# Side-chain requirements of a minibinder against an Aha1-like domain

A protein surface rich in glycine and alanine poses a particular chemical problem: it offers few side chains to grip, so a partner must fit closely against the backbone while accommodating the polar groups nearby. The site considered here, on an Activator of Hsp90 ATPase homologue 1/2-like C-terminal domain-containing protein from Actinomycetes, combines such a helical surface with aromatic residues, proline-containing loops and scattered charges. The binder is a 66-residue miniprotein. All structures and binding outcomes described are computational predictions, not experimental observations.

Target sequence: MIERSIQIDAPPEVVWRFFTDPARMARWLGPADLEPMPGGELTFQLTDGPGLVVRGHFTELRPYEKIAFTFGWEPAPGVPDLPPGSSQVEVTLSAQAGGTLLTLRHTSVPPNLAENTNAGWAGFLHALRAEAANV

Starting binder sequence: MDEYRSPEEEELAKRIVKEVLSEIYGRPYSGAYGFGDRGITAEQFERDYEEAERAMRAEIARRRAQ

In the starting model, binder helix 2 rests against Asp48, Gly120 and Phe124 of the target, helix 3 follows the target helix from Glu115 to Arg129, and helix 1 forms a salt bridge with target Glu131. Each variant is made from, and compared with, the working design, meaning the best-ranked sequence up to that point.

## Helix 2 and the loop leading into it

According to the prediction, G31P makes the binder better at holding the target. Gly31, in binder helix 2, only grazes target Asp48, Gly120, Gly123 and Phe124, whereas proline settles against Gly123 and Phe124. Binder Phe45 also gains contact with target His126. Proline supplies a compact nonpolar ring and restricts the backbone, and either property could help against so flat a surface. The change enters the working design.

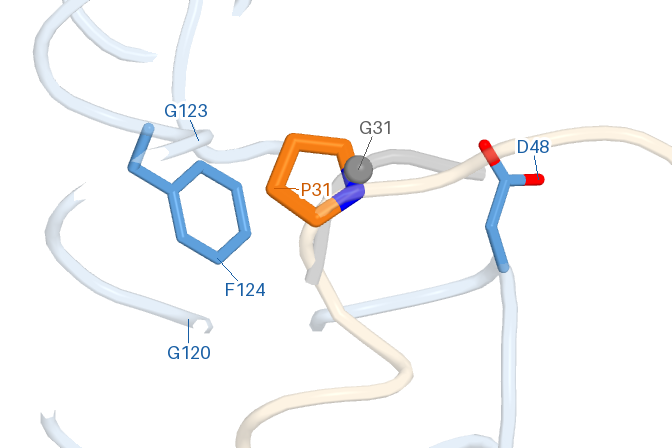
G31P beside target Asp48, Gly120, Gly123 and Phe124, with the old side chain in gray, the new one in orange and target residues in blue. Only one of the repeated predictions is pictured each time, with dashes for its possible hydrogen bonds; the discussion ignores those that don't recur across predictions.

The loop change S30Q in the binder is expected to weaken binding. Ser30 lies against target Asp48, but glutamine only brushes Thr47 and Asp48, and binder Tyr33 loses its contact with target Gly49. The longer side chain may fit poorly where the two loops approach each other. Ser30 is retained.

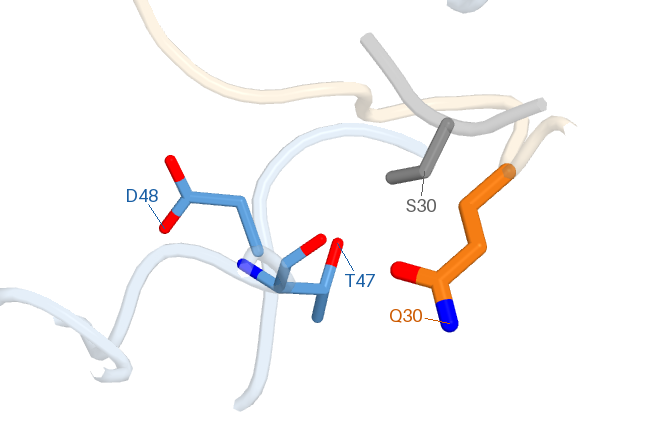
S30Q near target Thr47 and Asp48, with the old binder laid onto the new pose.

In our computational screen, G34L is predicted to strengthen binding. Gly34 of helix 2 scarcely reaches target Asn116, Thr117 and Gly120, while leucine covers Ala119 and Gly120. Because these target residues are so small, the binder probably has to supply the bulk that fills the space between the helices. The gain comes despite binder Tyr33 parting from target Gly49 and Pro50, and Leu34 is carried forward.

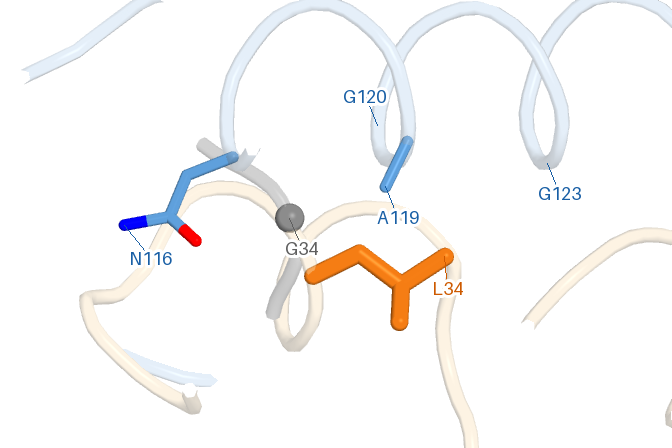
G34L with target Asn116, Ala119, Gly120 and Gly123.

The model indicates that G36I improves the binder's hold on the target. Gly36, also in helix 2, has only a marginal contact with target Asn116. Isoleucine reaches Pro50, Val79 and Pro80, a nonpolar patch on the target's loops whose burial plausibly explains the result. Elsewhere, binder Glu10, Ala32 and Tyr33 gain contacts with target Asn134, Phe124 and Gly49, respectively. Ile36 joins the working design.

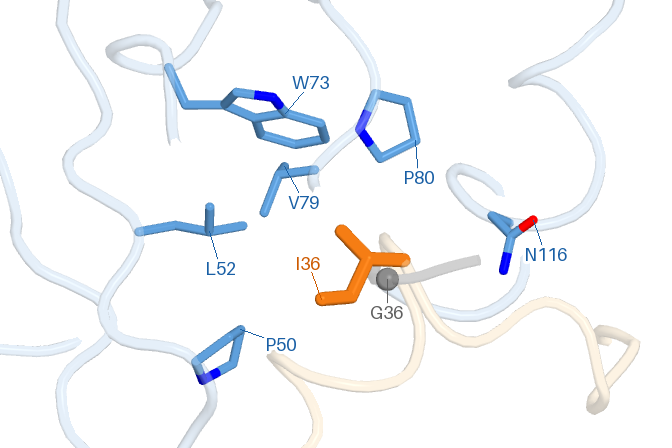
G36I among target Pro50, Leu52, Trp73, Val79, Pro80 and Asn116.

## The amino terminus and the faces of helices 2 and 3

Near the binder's amino terminus, D2A leaves predicted binding about as it is. Asp2 sits close to the like charge of target Asp9, and alanine makes no consistent contact. Removing a repulsion might be expected to help, but this one is probably weak at a mobile, solvated chain end. The working design keeps Asp2.

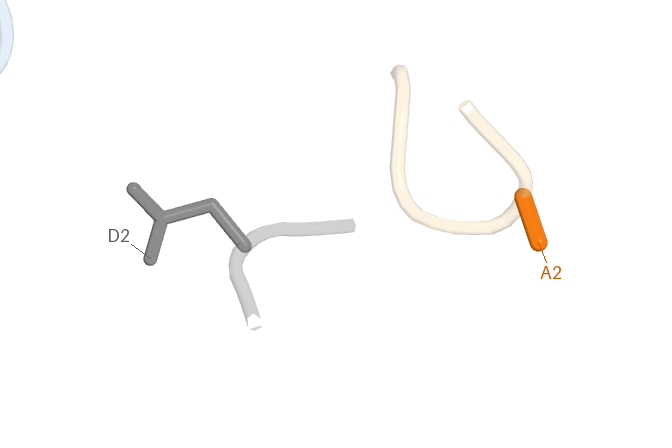
D2A, with the old binder laid onto the new pose and no target residue near enough to be drawn.

The screen predicts essentially unchanged binding for Y33F. At this helix 2 position, both tyrosine and phenylalanine lie against target Gly49 and Pro50. This suggests that the ring makes the contact and the hydroxyl adds little. Tyr33 stays.

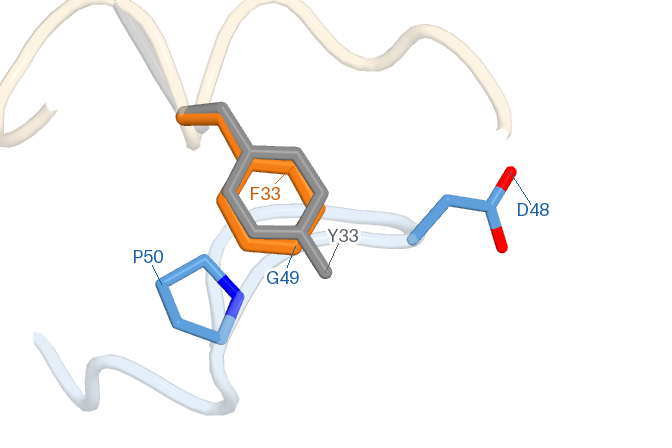
Y33F beside target Asp48, Gly49 and Pro50.

According to the prediction, L34T makes the binder far worse at holding the target. In the working design, Leu34 covers target Ala119 and Gly120 and forms a backbone hydrogen bond to Asn116. Threonine keeps the packing contacts but not the bond. Binder Ala32 and Phe35 also lose target Phe124 and Phe71, respectively, although Ile36 gains Trp73. A small polar side chain may seat helix 2 less well, though the contacts do not fully explain so large a penalty. Leucine is kept.

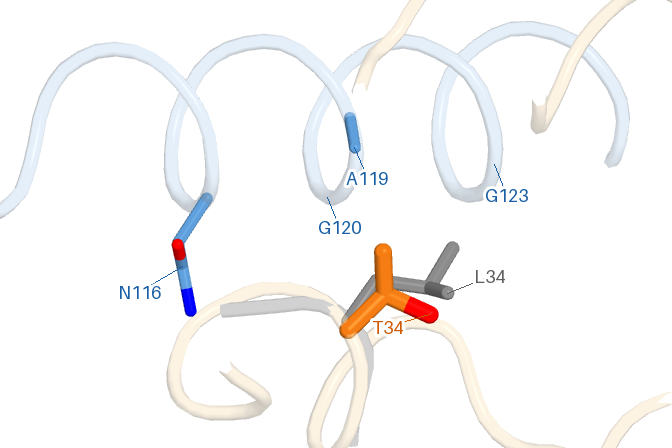
L34T with target Asn116, Ala119, Gly120 and Gly123.

The helix 3 change Y49H in the binder has no clear effect on computed binding. Histidine rests on target His126 just as tyrosine does, so a smaller, more polar ring appears sufficient for this contact. The change is not adopted.

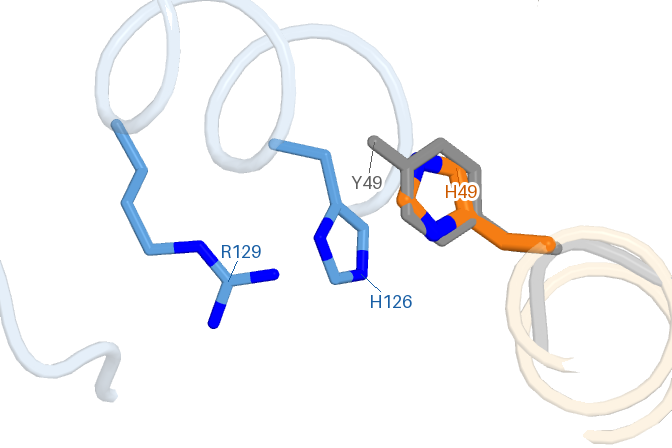
Y49H near target His126 and Arg129.

In the screen, F35S is predicted to weaken binding. Phe35 projects from helix 2 into a pocket lined by target Phe71, Trp73, Thr117, Gly120, Trp121 and Phe124. Serine merely skims Asn116, Thr117, Gly120 and Phe124, and binder Ala32 and Leu34 lose their respective contacts with target Phe124 and Gly120. The likely cause is that a small hydroxyl-bearing side chain leaves this largely aromatic pocket unfilled. Phe35 remains.

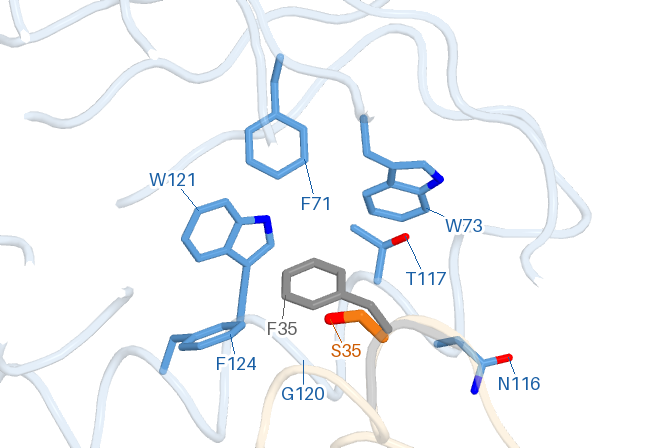
F35S among target Phe71, Trp73, Thr117, Gly120, Trp121 and Phe124.

By the model's estimate, L34S loosens the binder's hold. Serine still touches target Ala119, but it lacks leucine's contact with Gly120 and its backbone hydrogen bond to Asn116, which bonds to the backbone of binder Phe35 instead. As with glycine and threonine, too little bulk is a reasonable explanation, although it does not say why threonine fares worse than serine. The working design retains Leu34.

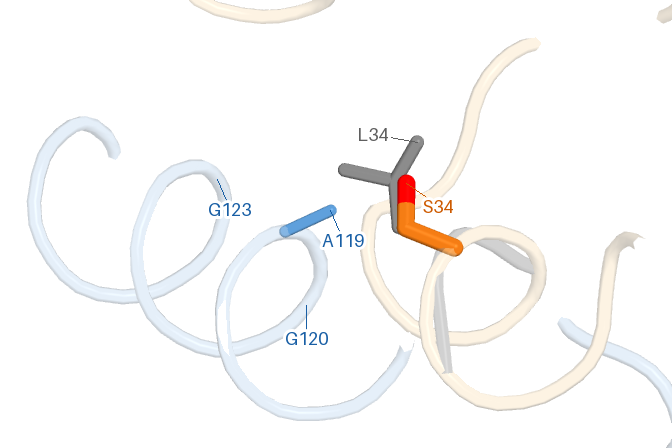
L34S beside target Ala119, Gly120 and Gly123.

## The junction of loop and helix 2

In the binder loop before helix 2, Y29Q is expected to weaken binding greatly. Tyr29 makes only a glancing contact with target Gly123, and glutamine has no stable partner on the target. Binder Phe45 loses target His126, while binder Glu46 gains packing against it and binder Lys18 forms a salt bridge with target Asp48. These contacts do not account for the size of the loss. The tyrosine ring may instead support the binder's own fold, and it is retained.

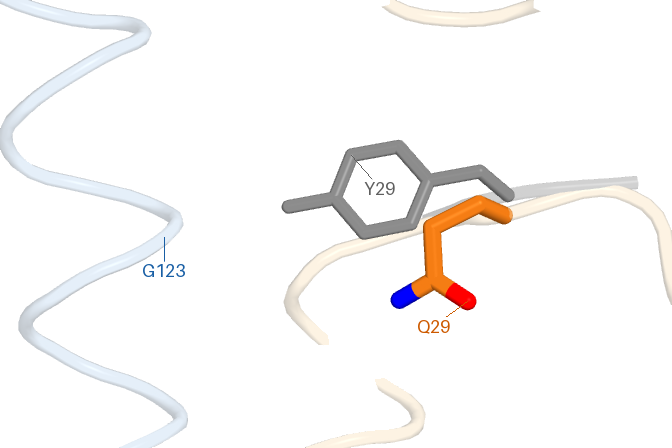
Y29Q near target Gly123.

Our screen predicts weaker binding for A32R. Ala32 of helix 2 fits against target Leu46 and Phe124. Arginine keeps Leu46 and adds a hydrogen bond to the backbone of Pro50, but gives up Phe124. Binder Tyr33 also separates from target Gly49 and Pro50, and binder Phe35 from target Phe71. A long, charged side chain in this snug nonpolar position seems to disturb more packing than its hydrogen bond repays, and Ala32 stays.

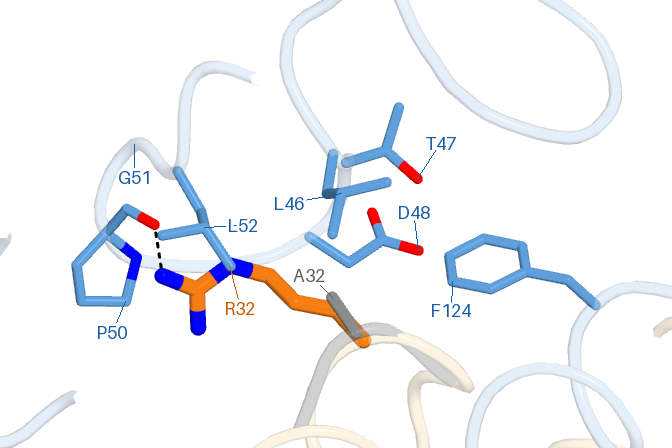
A32R among target Leu46, Asp48, Pro50, Leu52 and Phe124.

## The flanking helices and polar contacts

According to the prediction, M1R, E10A and E46D together make the binder better at holding the target. Neither methionine nor arginine at the amino terminus makes a lasting contact. In helix 1, Ala10 gives up the contact of Glu10 with target Asn134. In helix 3, Asp46 preserves the salt bridge of Glu46 with target Arg4 but not its hydrogen bond to His126.

The surrounding contacts shift as well: binder Ile40 and Phe45 gain target Asn116 and Ala119, while binder Thr41 and Ala42 lose packing against Glu115 and Ala119. Helix 3 may be settling differently, but the contacts give no clear cause, and no single change can be credited. All three pass into the working design.

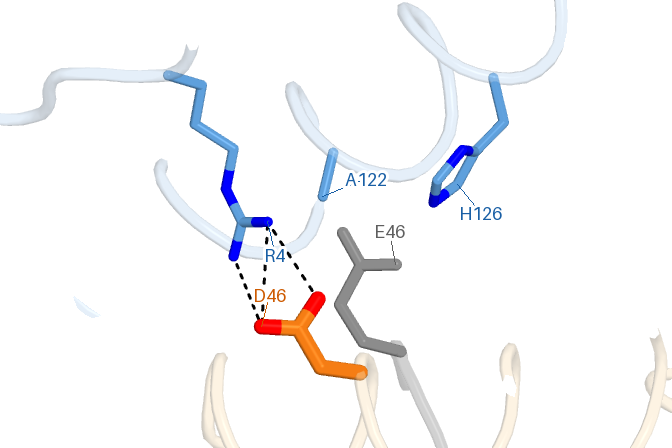
E46D with target Arg4, Ala122 and His126.

The combined changes E11H, S30D and E43D in the binder leave modelled binding much as it is. Glu11 in helix 1 and Glu43 in helix 3 make only faint contacts with target Asn134 and Glu115, respectively, and their replacements make none that persist. Ser30, which here touches target Asp48 and hydrogen-bonds to the backbone of Thr47, gives way to an aspartate bonded to the backbone of Gly49. Binder Ala32 gains target Pro50, and binder Phe45 loses Ala119. The effects may be small or may cancel, and none of these changes is kept.

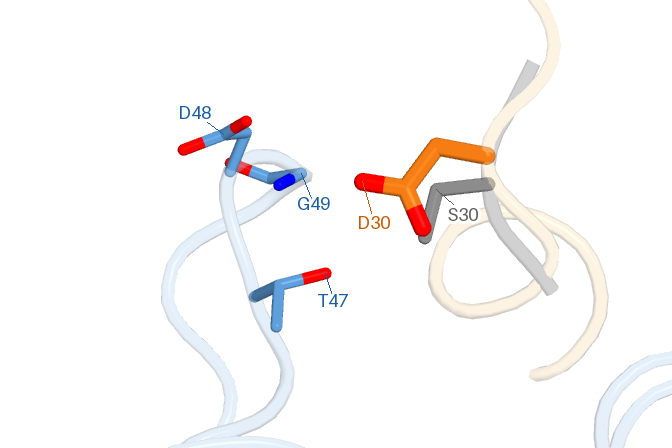
S30D, as part of the combined variant, beside target Thr47, Asp48 and Gly49.

In the screen, S30D alone is predicted to leave binding about the same. Aspartate again exchanges serine's contacts with target Thr47 and Asp48 for a hydrogen bond to the Gly49 backbone. Binder Ile36 trades target Val79 for Leu52, while binder Phe35 and Ile40 lose Trp121 and Asn116. Taken with the glutamine variant, this suggests that position 30 suits a short polar side chain able to bond to the target loop. Ser30 stays in place.

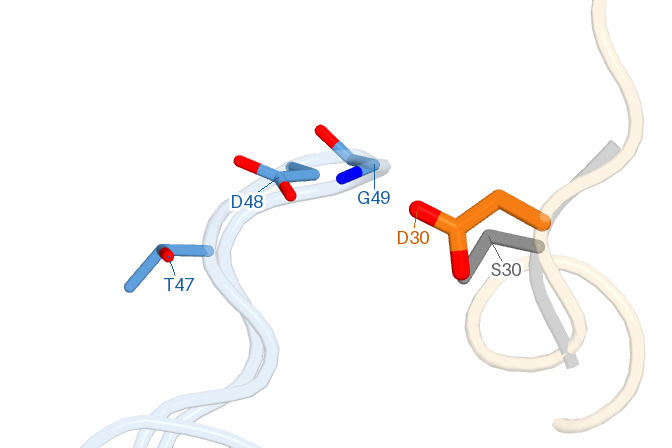
S30D as a single change, with target Thr47, Asp48 and Gly49.

## Helix 2 against target Ala119 and Gly120

The model finds that L34I makes the binder no better or worse at holding the target. Isoleucine covers target Ala119 and Gly120 as leucine does. The backbone hydrogen bonds from binder positions 34 and 37 to target Asn116 disappear, and one from Phe35 appears. Binder Arg1 gains a salt bridge with target Asp9 and binder Arg38 meets Pro80, while binder Ala32 and Phe45 lose Phe124 and His126. Since isoleucine is beta-branched like threonine, branching alone is unlikely to explain the threonine penalty. Leu34 is kept.

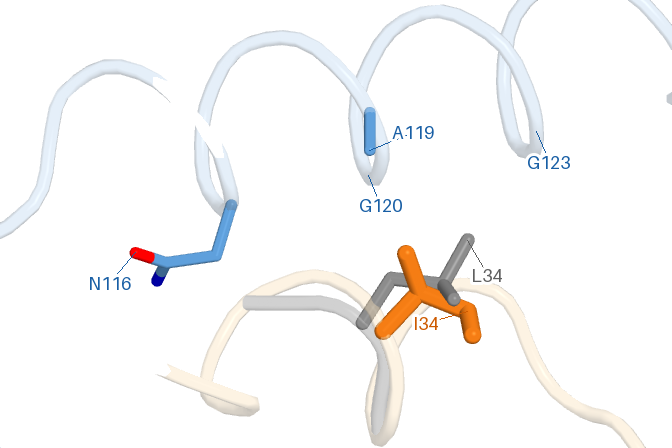
L34I with target Asn116, Ala119, Gly120 and Gly123.

At the same binder position, L34H leaves predicted binding essentially as it is. Histidine preserves both leucine's contacts with target Ala119 and Gly120 and its backbone hydrogen bond to Asn116. Binder Ile36 gains target Leu52, and binder Phe45 loses Ala119. Isoleucine and histidine thus match leucine, whereas glycine, serine and threonine fall short of it, which points to adequate size more than strict hydrophobicity. The working design is unchanged.

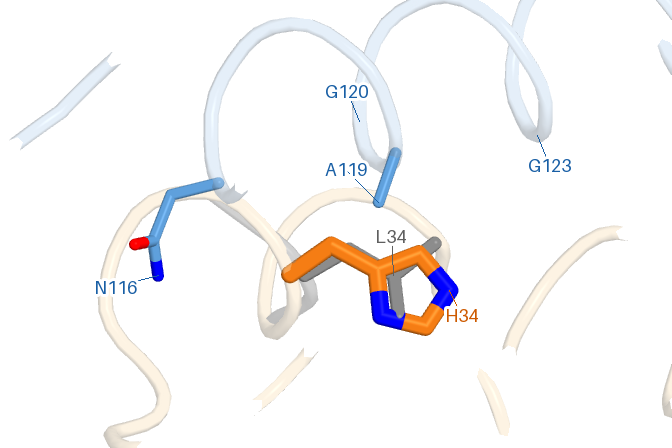
L34H with target Asn116, Ala119, Gly120 and Gly123.

## The interface as a whole

The best design of the series carries M1R, E10A, G31P, G34L, G36I and E46D. It is predicted to bind far better than the starting design, and its interface is modelled with confidence.

Final binder sequence: RDEYRSPEEAELAKRIVKEVLSEIYGRPYSPAYLFIDRGITAEQFDRDYEEAERAMRAEIARRRAQ

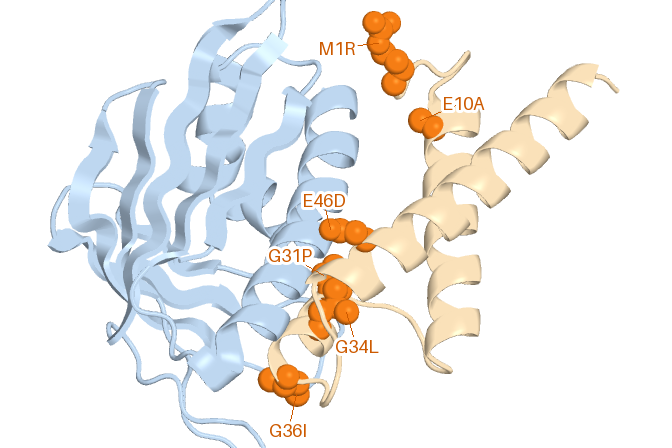
The final complex, with the target in pale blue, the binder in pale orange and the side chains that differ from the start as orange spheres.

The predictions favor a binder whose helix 2 carries the interface through closely fitted, mostly nonpolar side chains. Phe35 fills the target's aromatic pocket, Pro31 lies on Gly123 and Phe124, and Ile36 covers Pro50, Val79 and Pro80. Position 34 calls for roughly the bulk of leucine over target Ala119 and Gly120, while position 32 suits a small residue against Leu46 and Phe124.

Around this core, the predictions favor tyrosine at binder position 29, despite its slight contact with the target, and a short polar residue at 30. They accept either ring tested at 33 and at 49. In helix 3, Phe45 lies along the target helix and an acidic residue at 46 pairs with target Arg4, although no variant isolates the contribution of either. The choices to avoid, each predicted to bind less well, are glycine at 31, 34 or 36, small polar residues at 34 or 35, glutamine at 29 or 30, and arginine at 32.